# Fitting a nanobody to a NadR/Ttd14 AAA domain

A surface that mixes charged and oily side chains poses a chemical problem: a binder must cover the hydrocarbon without stranding a polar group away from water and without a partner. The target here, a NadR/Ttd14 AAA domain-containing protein from Bacteroidota, presents such a surface. Glutamates and an arginine lie among tyrosines and isoleucines, on helices and neighboring loops.

The target sequence, possibly one domain of the protein: MKYQNENFYILTGGPGVGKTSVLNELEKSGYTVMPETARAIIKEQMATGGEALPWKSKEIYMQLMVEASAESYREAISKNSLLPVFFDRGILDAVCYARMVGLDLSNEIQEIAEHYQYNTKIFIFPPWQAIYETDEERKQDWKEAEATFEAMKKTYQDYGYEIIEVPKDTVEKRKEFIINRIKQNTSDED

The starting nanobody: DVQLVESGGGLVQAGGSLGLSCAASGTFTKILDVGWYRQAPGKQREMVATSLLESLTRYADSAKGRFTISRDNAKNTVYLQMNSLKPEDTAVYYCNYLIRTRSRVVELYWGQGTQVTVSS

The two are predicted to dock like this:
Amino acid sequence: MKYQNENFYILTGGPGVGKTSVLNELEKSGYTVMPETARAIIKEQMATGGEALPWKSKEIYMQLMVEASAESYREAISKNSLLPVFFDRGILDAVCYARMVGLDLSNEIQEIAEHYQYNTKIFIFPPWQAIYETDEERKQDWKEAEATFEAMKKTYQDYGYEIIEVPKDTVEKRKEFIINRIKQNTSDED
Amino acid sequence: DVQLVESGGGLVQAGGSLGLSCAASGTFTKILDVGWYRQAPGKQREMVATSLLESLTRYADSAKGRFTISRDNAKNTVYLQMNSLKPEDTAVYYCNYLIRTRSRVVELYWGQGTQVTVSS
Repeated sequence: MKYQNENFYILTGGPGVGKTSVLNELEKSGYTVMPETARAIIKEQMATGGEALPWKSKEIYMQLMVEASAESYREAISKNSLLPVFFDRGILDAVCYARMVGLDLSNEIQEIAEHYQYNTKIFIFPPWQAIYETDEERKQDWKEAEATFEAMKKTYQDYGYEIIEVPKDTVEKRKEFIINRIKQNTSDED
Repeated sequence: DVQLVESGGGLVQAGGSLGLSCAASGTFTKILDVGWYRQAPGKQREMVATSLLESLTRYADSAKGRFTISRDNAKNTVYLQMNSLKPEDTAVYYCNYLIRTRSRVVELYWGQGTQVTVSS
């Protein structure tokens, strides 16, 4: 309970899985939510004609994801919150991207991934085949969504995290599930 | 426990330069990132510069092109070189360190601050 990063909980998953709605409800309930960094990177690079885009330079894009995620982590630590802090993805999402597109990780990035630690419980949102949808930012078909989900699980597990799948349910029930698991985790550690 | 010792502050004329340093001592596993912040009277503390490990630096818009953060990992010391100083740079400057102190524990430590005063 007592160290800031023990309160850092990752919410992750592929596109179109309902993660954003749950994060919005958590924020409305008074929790700090650290927003996803990838969309901001893409918008800025497109506006400035930059090279750090998945369709221009995958390596530079991945490096910016790592940098932005580490800055988000530092920002969260400095808030000194007494309550859980929820992250819309984390540093290992950038590592997962690198693995999926065949990039080698530099020693520096590997150390960042190992040393910037979140709570061991990672909440992952599974894809829903029946209601899956795609938009401009999430131009992935079902096949890619399923592969992304499995790659995310394996990447986090390889770094010693425990995967907790968020049930397919209403936004409120998903929020309650996450909160209850966090309360159970705190009690077990006491 | 970790202790931070800042040095290098003082009085300097506008247009001049000043170098700050901050050394970390104590028991820890790894320094993750380091930063410099400042707080002028009646204002909120603001970021000046940060360094993620060795290669990744960020600067506040007010510092870009004038200030340089650097680190010496062998000495566990971070530096801030401040050039072309302006009266608006007058503040107490604080270093901080993000440190992994033991397995799965990451903590943020702050220095006590050093005064920088820029006169016209």

All structures and binding outcomes here are computational predictions, and none has been measured. Residues are numbered sequentially along each chain, without an antibody numbering scheme. Each trial modifies the best design so far, called the reference, and is compared with it.

## The binding loops and their partners

Trial 1 changes Leu56 to Val in CDR2 and Arg102 to Leu in CDR3. With these substitutions, the complex is predicted to be much weaker. In the reference, Leu56 rests against target Glu67, while Arg102 lies against target Tyr3 and hydrogen-bonds to it. Valine has less reach, and leucine has no side-chain donor. The variant yields no reliable bound structure, so neither loss can be confirmed, and both substitutions are dropped.

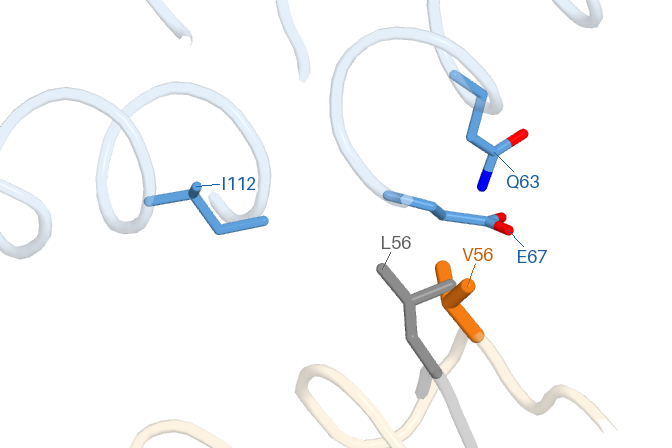
Leu56 to Val near target Gln63, Glu67 and Ile112, with the old side chain gray, the new one orange and target residues blue. Here and below, any dashes link polar atoms that lie close in one sampled model; the text goes by what most predictions agree on, which may be fewer bonds.

Trial 2 changes Leu32 to Arg in CDR1. Predicted affinity is severely compromised, and the reference stands. Leucine sits against the rings of target His115 and Tyr116. No dependable pose emerges for arginine, but a long, charged side chain plausibly suits this aromatic patch poorly, since its tip needs water or a polar partner.

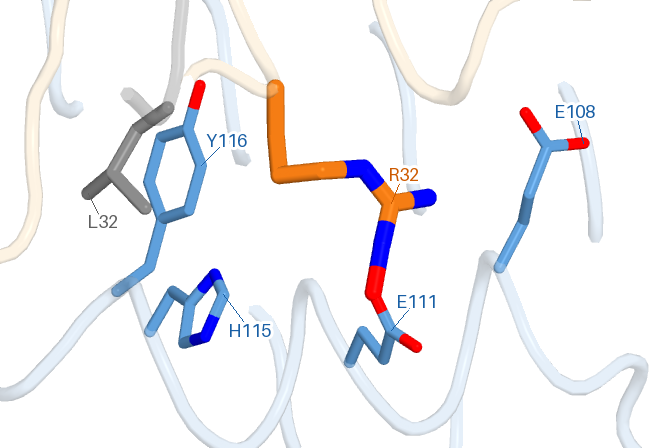
Leu32 to Arg beside target Glu111, His115 and Tyr116.

Trial 3 changes Val106 to Ile in CDR3. The modelled result is probably a wash. Both residues make a backbone hydrogen bond to target Asn5 and touch Asn5 and Tyr73. Isoleucine's extra carbon also reaches target Tyr116 and Gln117, while binder Arg102 stops packing against target Tyr3. The added contact brings no net benefit, and valine stays.

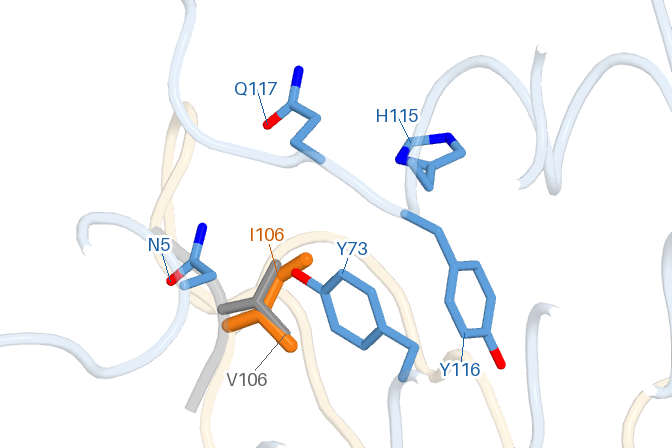
Val106 to Ile among target Asn5, Tyr73, Tyr116 and Gln117.

## The helical face and its border

Trial 4 changes Leu53 to Met in CDR2 and Leu108 to Met in CDR3. This variant's predicted grip is tighter than before. Residue 53 keeps its contact with target Ile112 but trades Glu108 for Glu111. Binder residue 108 still covers target Ile77 and Ser78 and now reaches Arg74, although binder Asp33 loses its hydrogen bond to target Tyr116. Methionine's unbranched, flexible chain may follow these helices better than leucine does. The credit cannot be divided, and both methionines enter the reference.

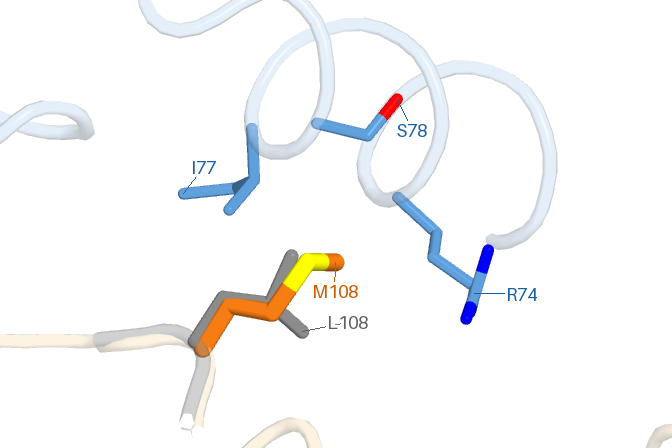
Leu108 to Met against target Arg74, Ile77 and Ser78.

Trial 5 changes Lys30 to Glu and Leu32 to Lys, both in CDR1. The pair is predicted to be highly detrimental to binding and is discarded. Lys30 forms a salt bridge with target Glu111 and leans on His115, so reversing its charge would replace attraction with repulsion. Lysine at 32 again puts a cation where leucine covers target His115 and Tyr116. With no trustworthy pose these explanations remain inferences, though the second agrees with trial 2.

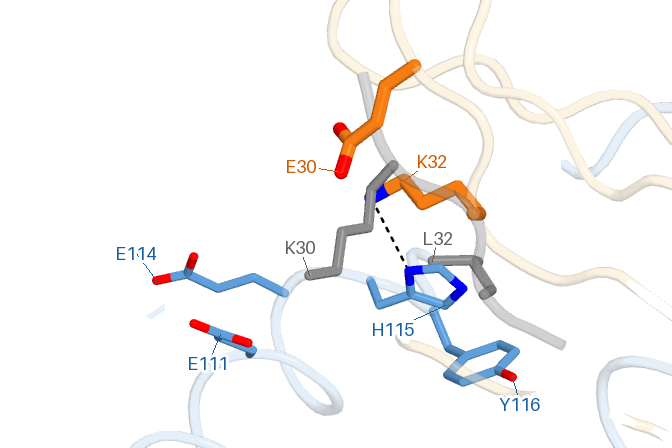
Lys30 to Glu and Leu32 to Lys near target Glu111, His115 and Tyr116.

Trial 6 changes Met53 to Thr and Val106 to Asn. Applied to the reference, the pair favors binding in the model. Threonine keeps the contact with target Ile112, gives up Glu111, and both touches and hydrogen-bonds to Glu108. Asparagine retains the backbone bond to target Asn5 and replaces valine's packing with hydrogen bonds to target Tyr73 and the His115 backbone.

Elsewhere, binder Asp33 regains its bond to target Tyr116, binder Leu56 reaches target Gln63, and binder Leu98 leaves target Ile77. Both new side chains are small and polar, and both find partners that can repay the cost of shedding water. Either or both may explain the gain, and both are carried forward.

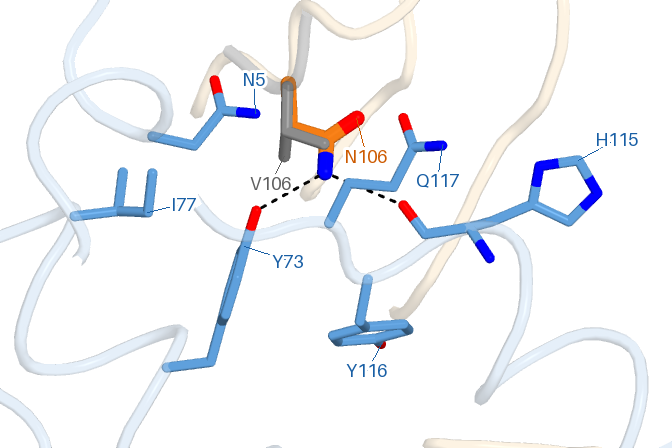
Val106 to Asn near target Asn5, Tyr73 and His115.

## Around the CDR3 loop

Trial 7 changes Arg104 to Gly and Met108 to Ile. When both are introduced, the computed complex is far weaker. Binder Arg104 lies along target Gln117 and bonds to the Tyr118 backbone, while its own backbone bonds to target Asn5. Glycine removes the side chain and makes the loop more flexible. Isoleucine brings a branched shape to the patch of target Arg74, Ile77 and Ser78. No convincing pose is available to distinguish these effects, and neither substitution is kept.

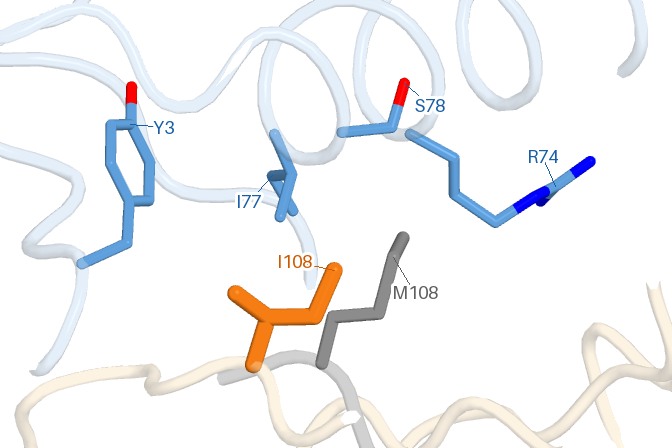
Met108 to Ile beside target Arg74, Ile77 and Ser78.

Trial 8 changes Val34 to Glu in CDR1 and Asn106 to Gln. Expected affinity drops sharply, so the reference remains. Val34 only grazes target Arg74, and glutamate makes no lasting target contact despite that nearby positive charge. Glutamine bonds to target Asn5 and Tyr73 but misses the His115 backbone.

Binder Thr53 also loses its bond to target Glu108, and binder Arg102 leaves target Tyr3. New packing of binder Leu98 on target Ile77, and of binder Glu107 on target Lys2, does not compensate. The longer amide may fit poorly, or the unpaired glutamate may disturb the nanobody itself.

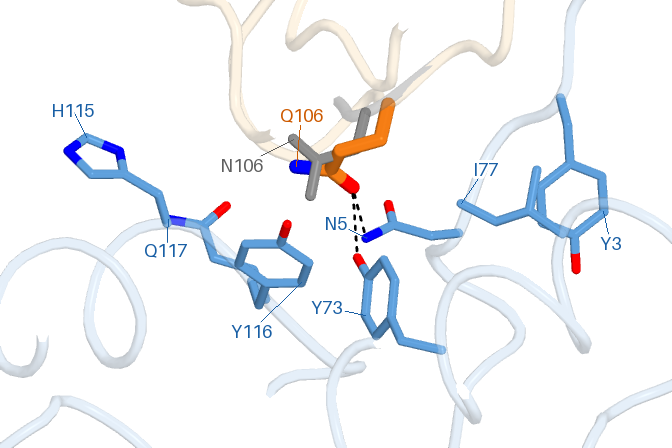
Asn106 to Gln among target Asn5, Tyr73 and His115.

## The aromatic patch and nearby helices

Trial 9 changes Leu32 to Met and Arg58 to Asp in CDR2. The prediction is a probable impairment, and both are set aside. Methionine preserves leucine's contacts with target His115 and Tyr116, whereas aspartate abandons arginine's salt bridge to target Glu71 and finds no replacement. Binder Leu56 slips off target Gln63, and binder Asn106 gains packing on target Asn5. The charge reversal beside an acidic helix is the likelier cause, although it is not tested alone.

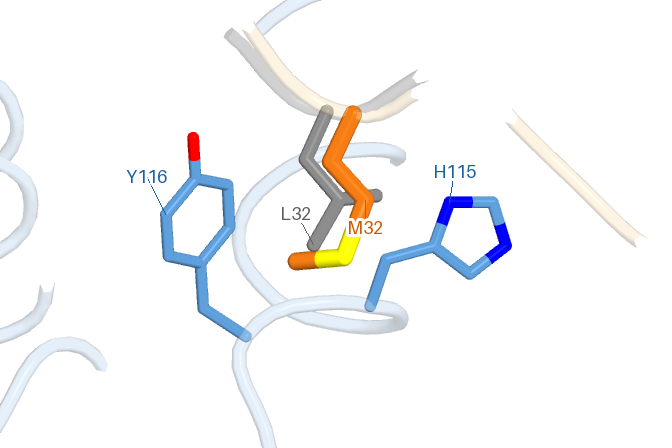
Leu32 to Met against target His115 and Tyr116.

Trial 10 changes Leu98 to Ile and Arg102 to Tyr, both in CDR3. The modelled grip is about as tight as before. Residue 98 shifts from target Tyr73 and Tyr116 to Arg74 and Ile77, and tyrosine at 102 fails to keep arginine's hold on target Tyr3.

Binder Asp33 stops packing on target Arg74 and now bonds to target Tyr116 through its backbone instead. Binder Arg58 gains contact with target Glu67, while binder Arg104 loses its backbone bond to target Asn5. These exchanges may cancel, and the reference is unchanged. They also suggest that Arg102 is dispensable, at least in this setting.

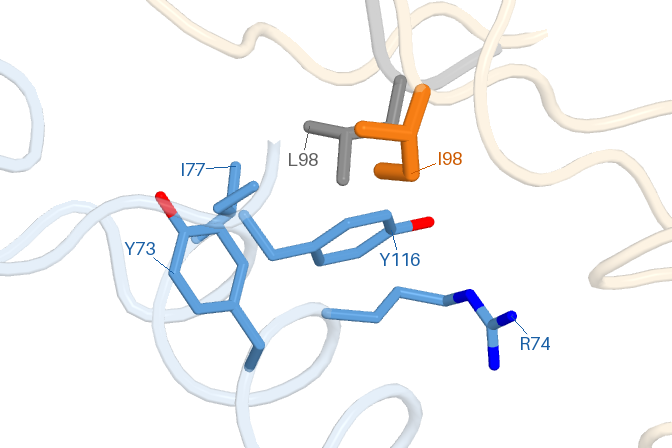
Leu98 to Ile among target Tyr73, Arg74, Ile77 and Tyr116.

Trial 11 changes Met108 to Ile alone. It is predicted to be strongly detrimental, and methionine stays. Isoleucine touches the same target residues, Arg74, Ile77 and Ser78, but the hydrogen bond from binder framework residue Tyr37 to Arg74 disappears. Branching next to the backbone may crowd this arrangement, which both leucine and methionine permit. This substitution could by itself account for trial 7, leaving the cost of glycine at 104 unknown.

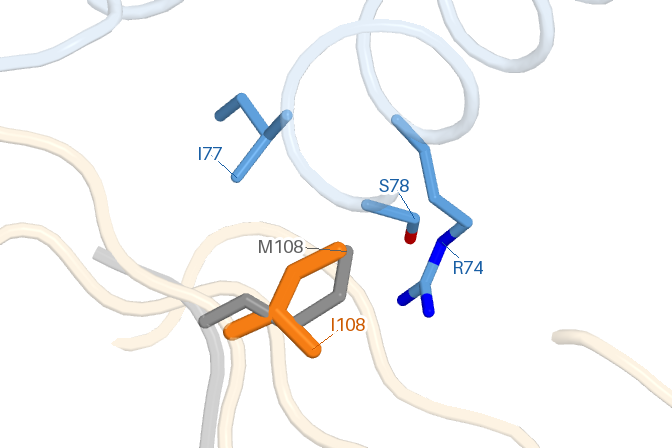
Met108 to Ile at target Arg74, Ile77 and Ser78.

## CDR2 and the target's loops

Trial 12 changes Thr57 to Ile in CDR2 and Val105 to Ile in CDR3. Together they favor predicted binding, and both join the reference. Residue 57 has no persistent target contact before or after. At 105, isoleucine keeps valine's contact with target Tyr3 and extends to Glu6. That broader packing is the visible explanation, but an indirect effect of residue 57 on CDR2 cannot be excluded.

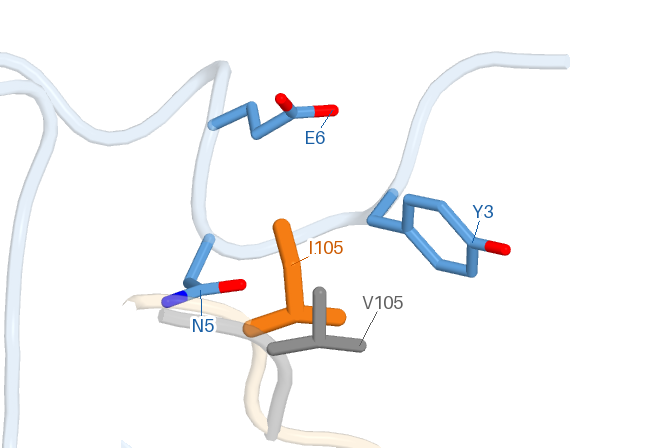
Val105 to Ile beside target Tyr3, Asn5 and Glu6.

Trial 13 changes Arg58 to Gly and Asn106 to Leu. With this pair, the complex is expected to be much weaker, and neither is retained. Glycine forfeits the salt bridge to target Glu71. Leucine merely rests on target Tyr73, without asparagine's bonds to Asn5, Tyr73 and His115. Other contacts go too: binder Asn96 with target Arg74, binder Leu98 with target Tyr73, and binder Arg100 with target Gln117.

Valine and isoleucine are tolerated at 106 in earlier designs, so hydrophobicity alone is an unlikely explanation. Both preserve the backbone bond to target Asn5, which leucine's different shape may disrupt.

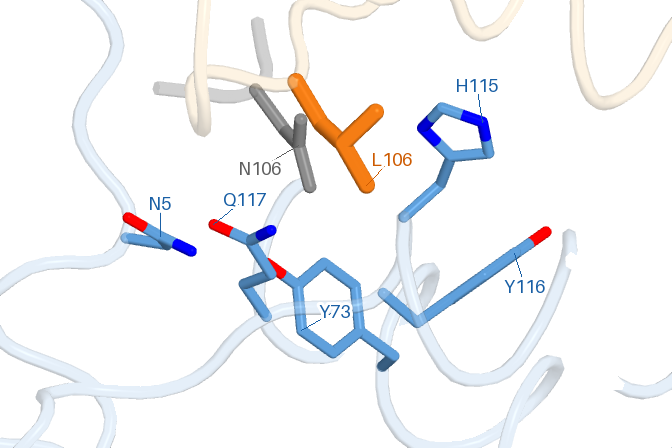
Asn106 to Leu near target Asn5, Tyr73 and His115.

Trial 14 changes Arg100 to Gln in CDR3. Predicted affinity improves, and this variant becomes the reference. Arginine lies against target His115 and bonds to its backbone and to Gln117. Glutamine keeps only the Gln117 bond, while binder Arg104 gains a backbone bond to that same target residue. The contacts do not fully explain the gain, but a shorter, neutral side chain may let the loop settle more comfortably.

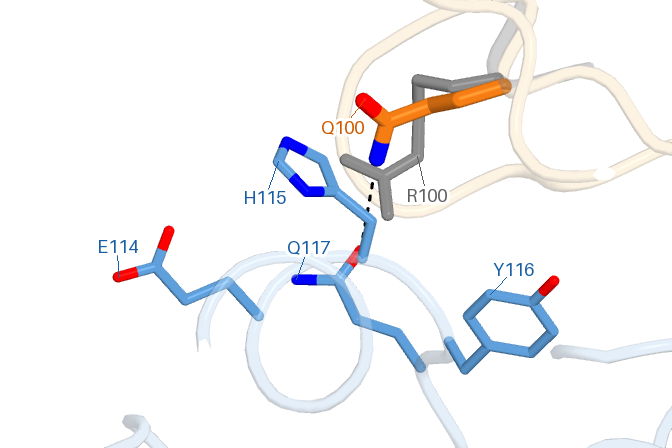
Arg100 to Gln near target His115 and Gln117.

Trial 15 changes Leu56 to Pro and Arg104 to Pro. A large impairment is predicted, and the reference holds. Leu56 covers target Gln63 and Glu67. Arg104 packs against target Gln117 and Thr120, bonds to the Tyr118 backbone, and uses its own backbone to bind Asn5 and Gln117. Proline lacks a backbone NH and restricts loop geometry, so either substitution could be disruptive. The variant has no credible pose to show which.

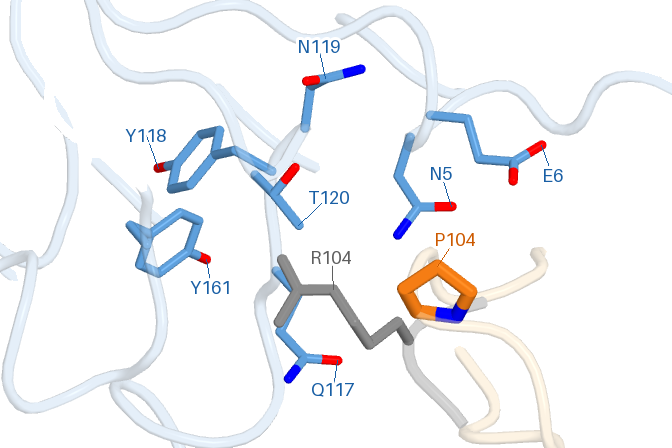
Arg104 to Pro, with the variant laid onto the earlier design's pose, near target Asn5, Gln117, Tyr118 and Thr120.

Trial 16 changes Thr53 to Tyr and Leu56 to Asp. The variant's computed grip is looser than before, and it is not kept. Tyrosine still touches target Glu108 and Ile112, adds Glu111, and moves its hydrogen bond from Glu108 to Glu111. Binder Asn106 also gains packing on target Asn5. Aspartate, however, loses target Gln63 and places a negative charge close to Glu67. That repulsion probably outweighs anything the ring contributes, though the effects are not separated.

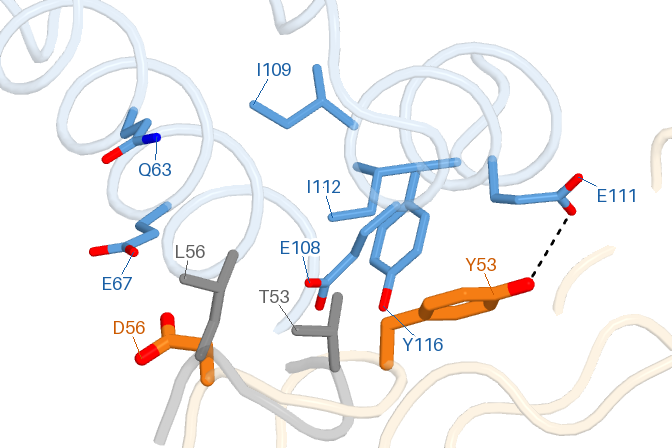
Thr53 to Tyr and Leu56 to Asp near target Glu67, Glu108, Glu111 and Ile112.

## The assembled interface

The best design is the reference from trial 14: DVQLVESGGGLVQAGGSLGLSCAASGTFTKILDVGWYRQAPGKQREMVATSLTESLIRYADSAKGRFTISRDNAKNTVYLQMNSLKPEDTAVYYCNYLIQTRSRINEMYWGQGTQVTVSS

It differs from the start by Leu53 to Thr, Thr57 to Ile, Arg100 to Gln, Val105 to Ile, Val106 to Asn and Leu108 to Met. It is predicted to bind far better, with a confidently modelled interface.

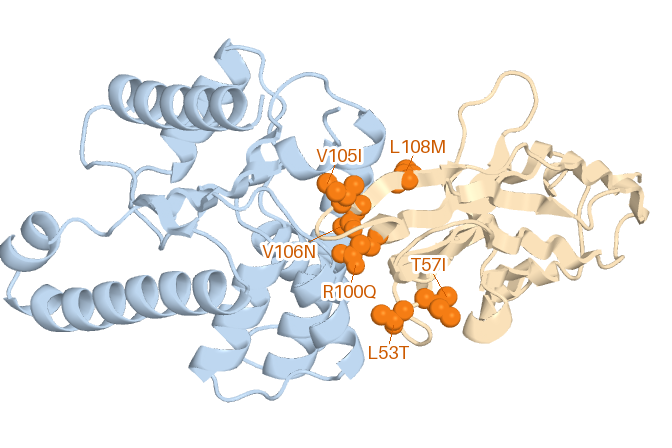
The final complex, with the target pale blue, the binder pale orange and side chains that differ from the start as orange spheres.

## What this target wants

The predictions favor nonpolar cover for the target's rings and isoleucines: binder Leu32 on His115 and Tyr116, binder Leu52 on Ile112 and Tyr116, binder Leu98 on Tyr73 and Tyr116, and binder Ile105 on Tyr3. Flexible Met108 suits the target's Arg74, Ile77 and Ser78 patch.

They also favor compact polar side chains with partners in reach: binder Thr53 at target Glu108, binder Gln100 at target Gln117, and binder Asn106 at target Tyr73 and the His115 backbone. Of these, only Gln100 is tested alone. Backbone bonds from binder positions 104 and 106 secure CDR3 to target Asn5.

Charges are best kept complementary. Binder Lys30 pairs with target Glu111, and binder Asp33 with target Arg74, supported by hydrogen bonds from binder Tyr37 and Asn96. Both variants lacking binder Arg58 fare worse, although its salt bridge to target Glu71 is not evident in the final model.

The clearest things to avoid in the binder are a positive charge at 32 and isoleucine at 108. With less certainty, because they come in pairs, the predictions also disfavor acids at 30, 34, 56 and 58, glutamine or leucine at 106, and proline at 56 or 104.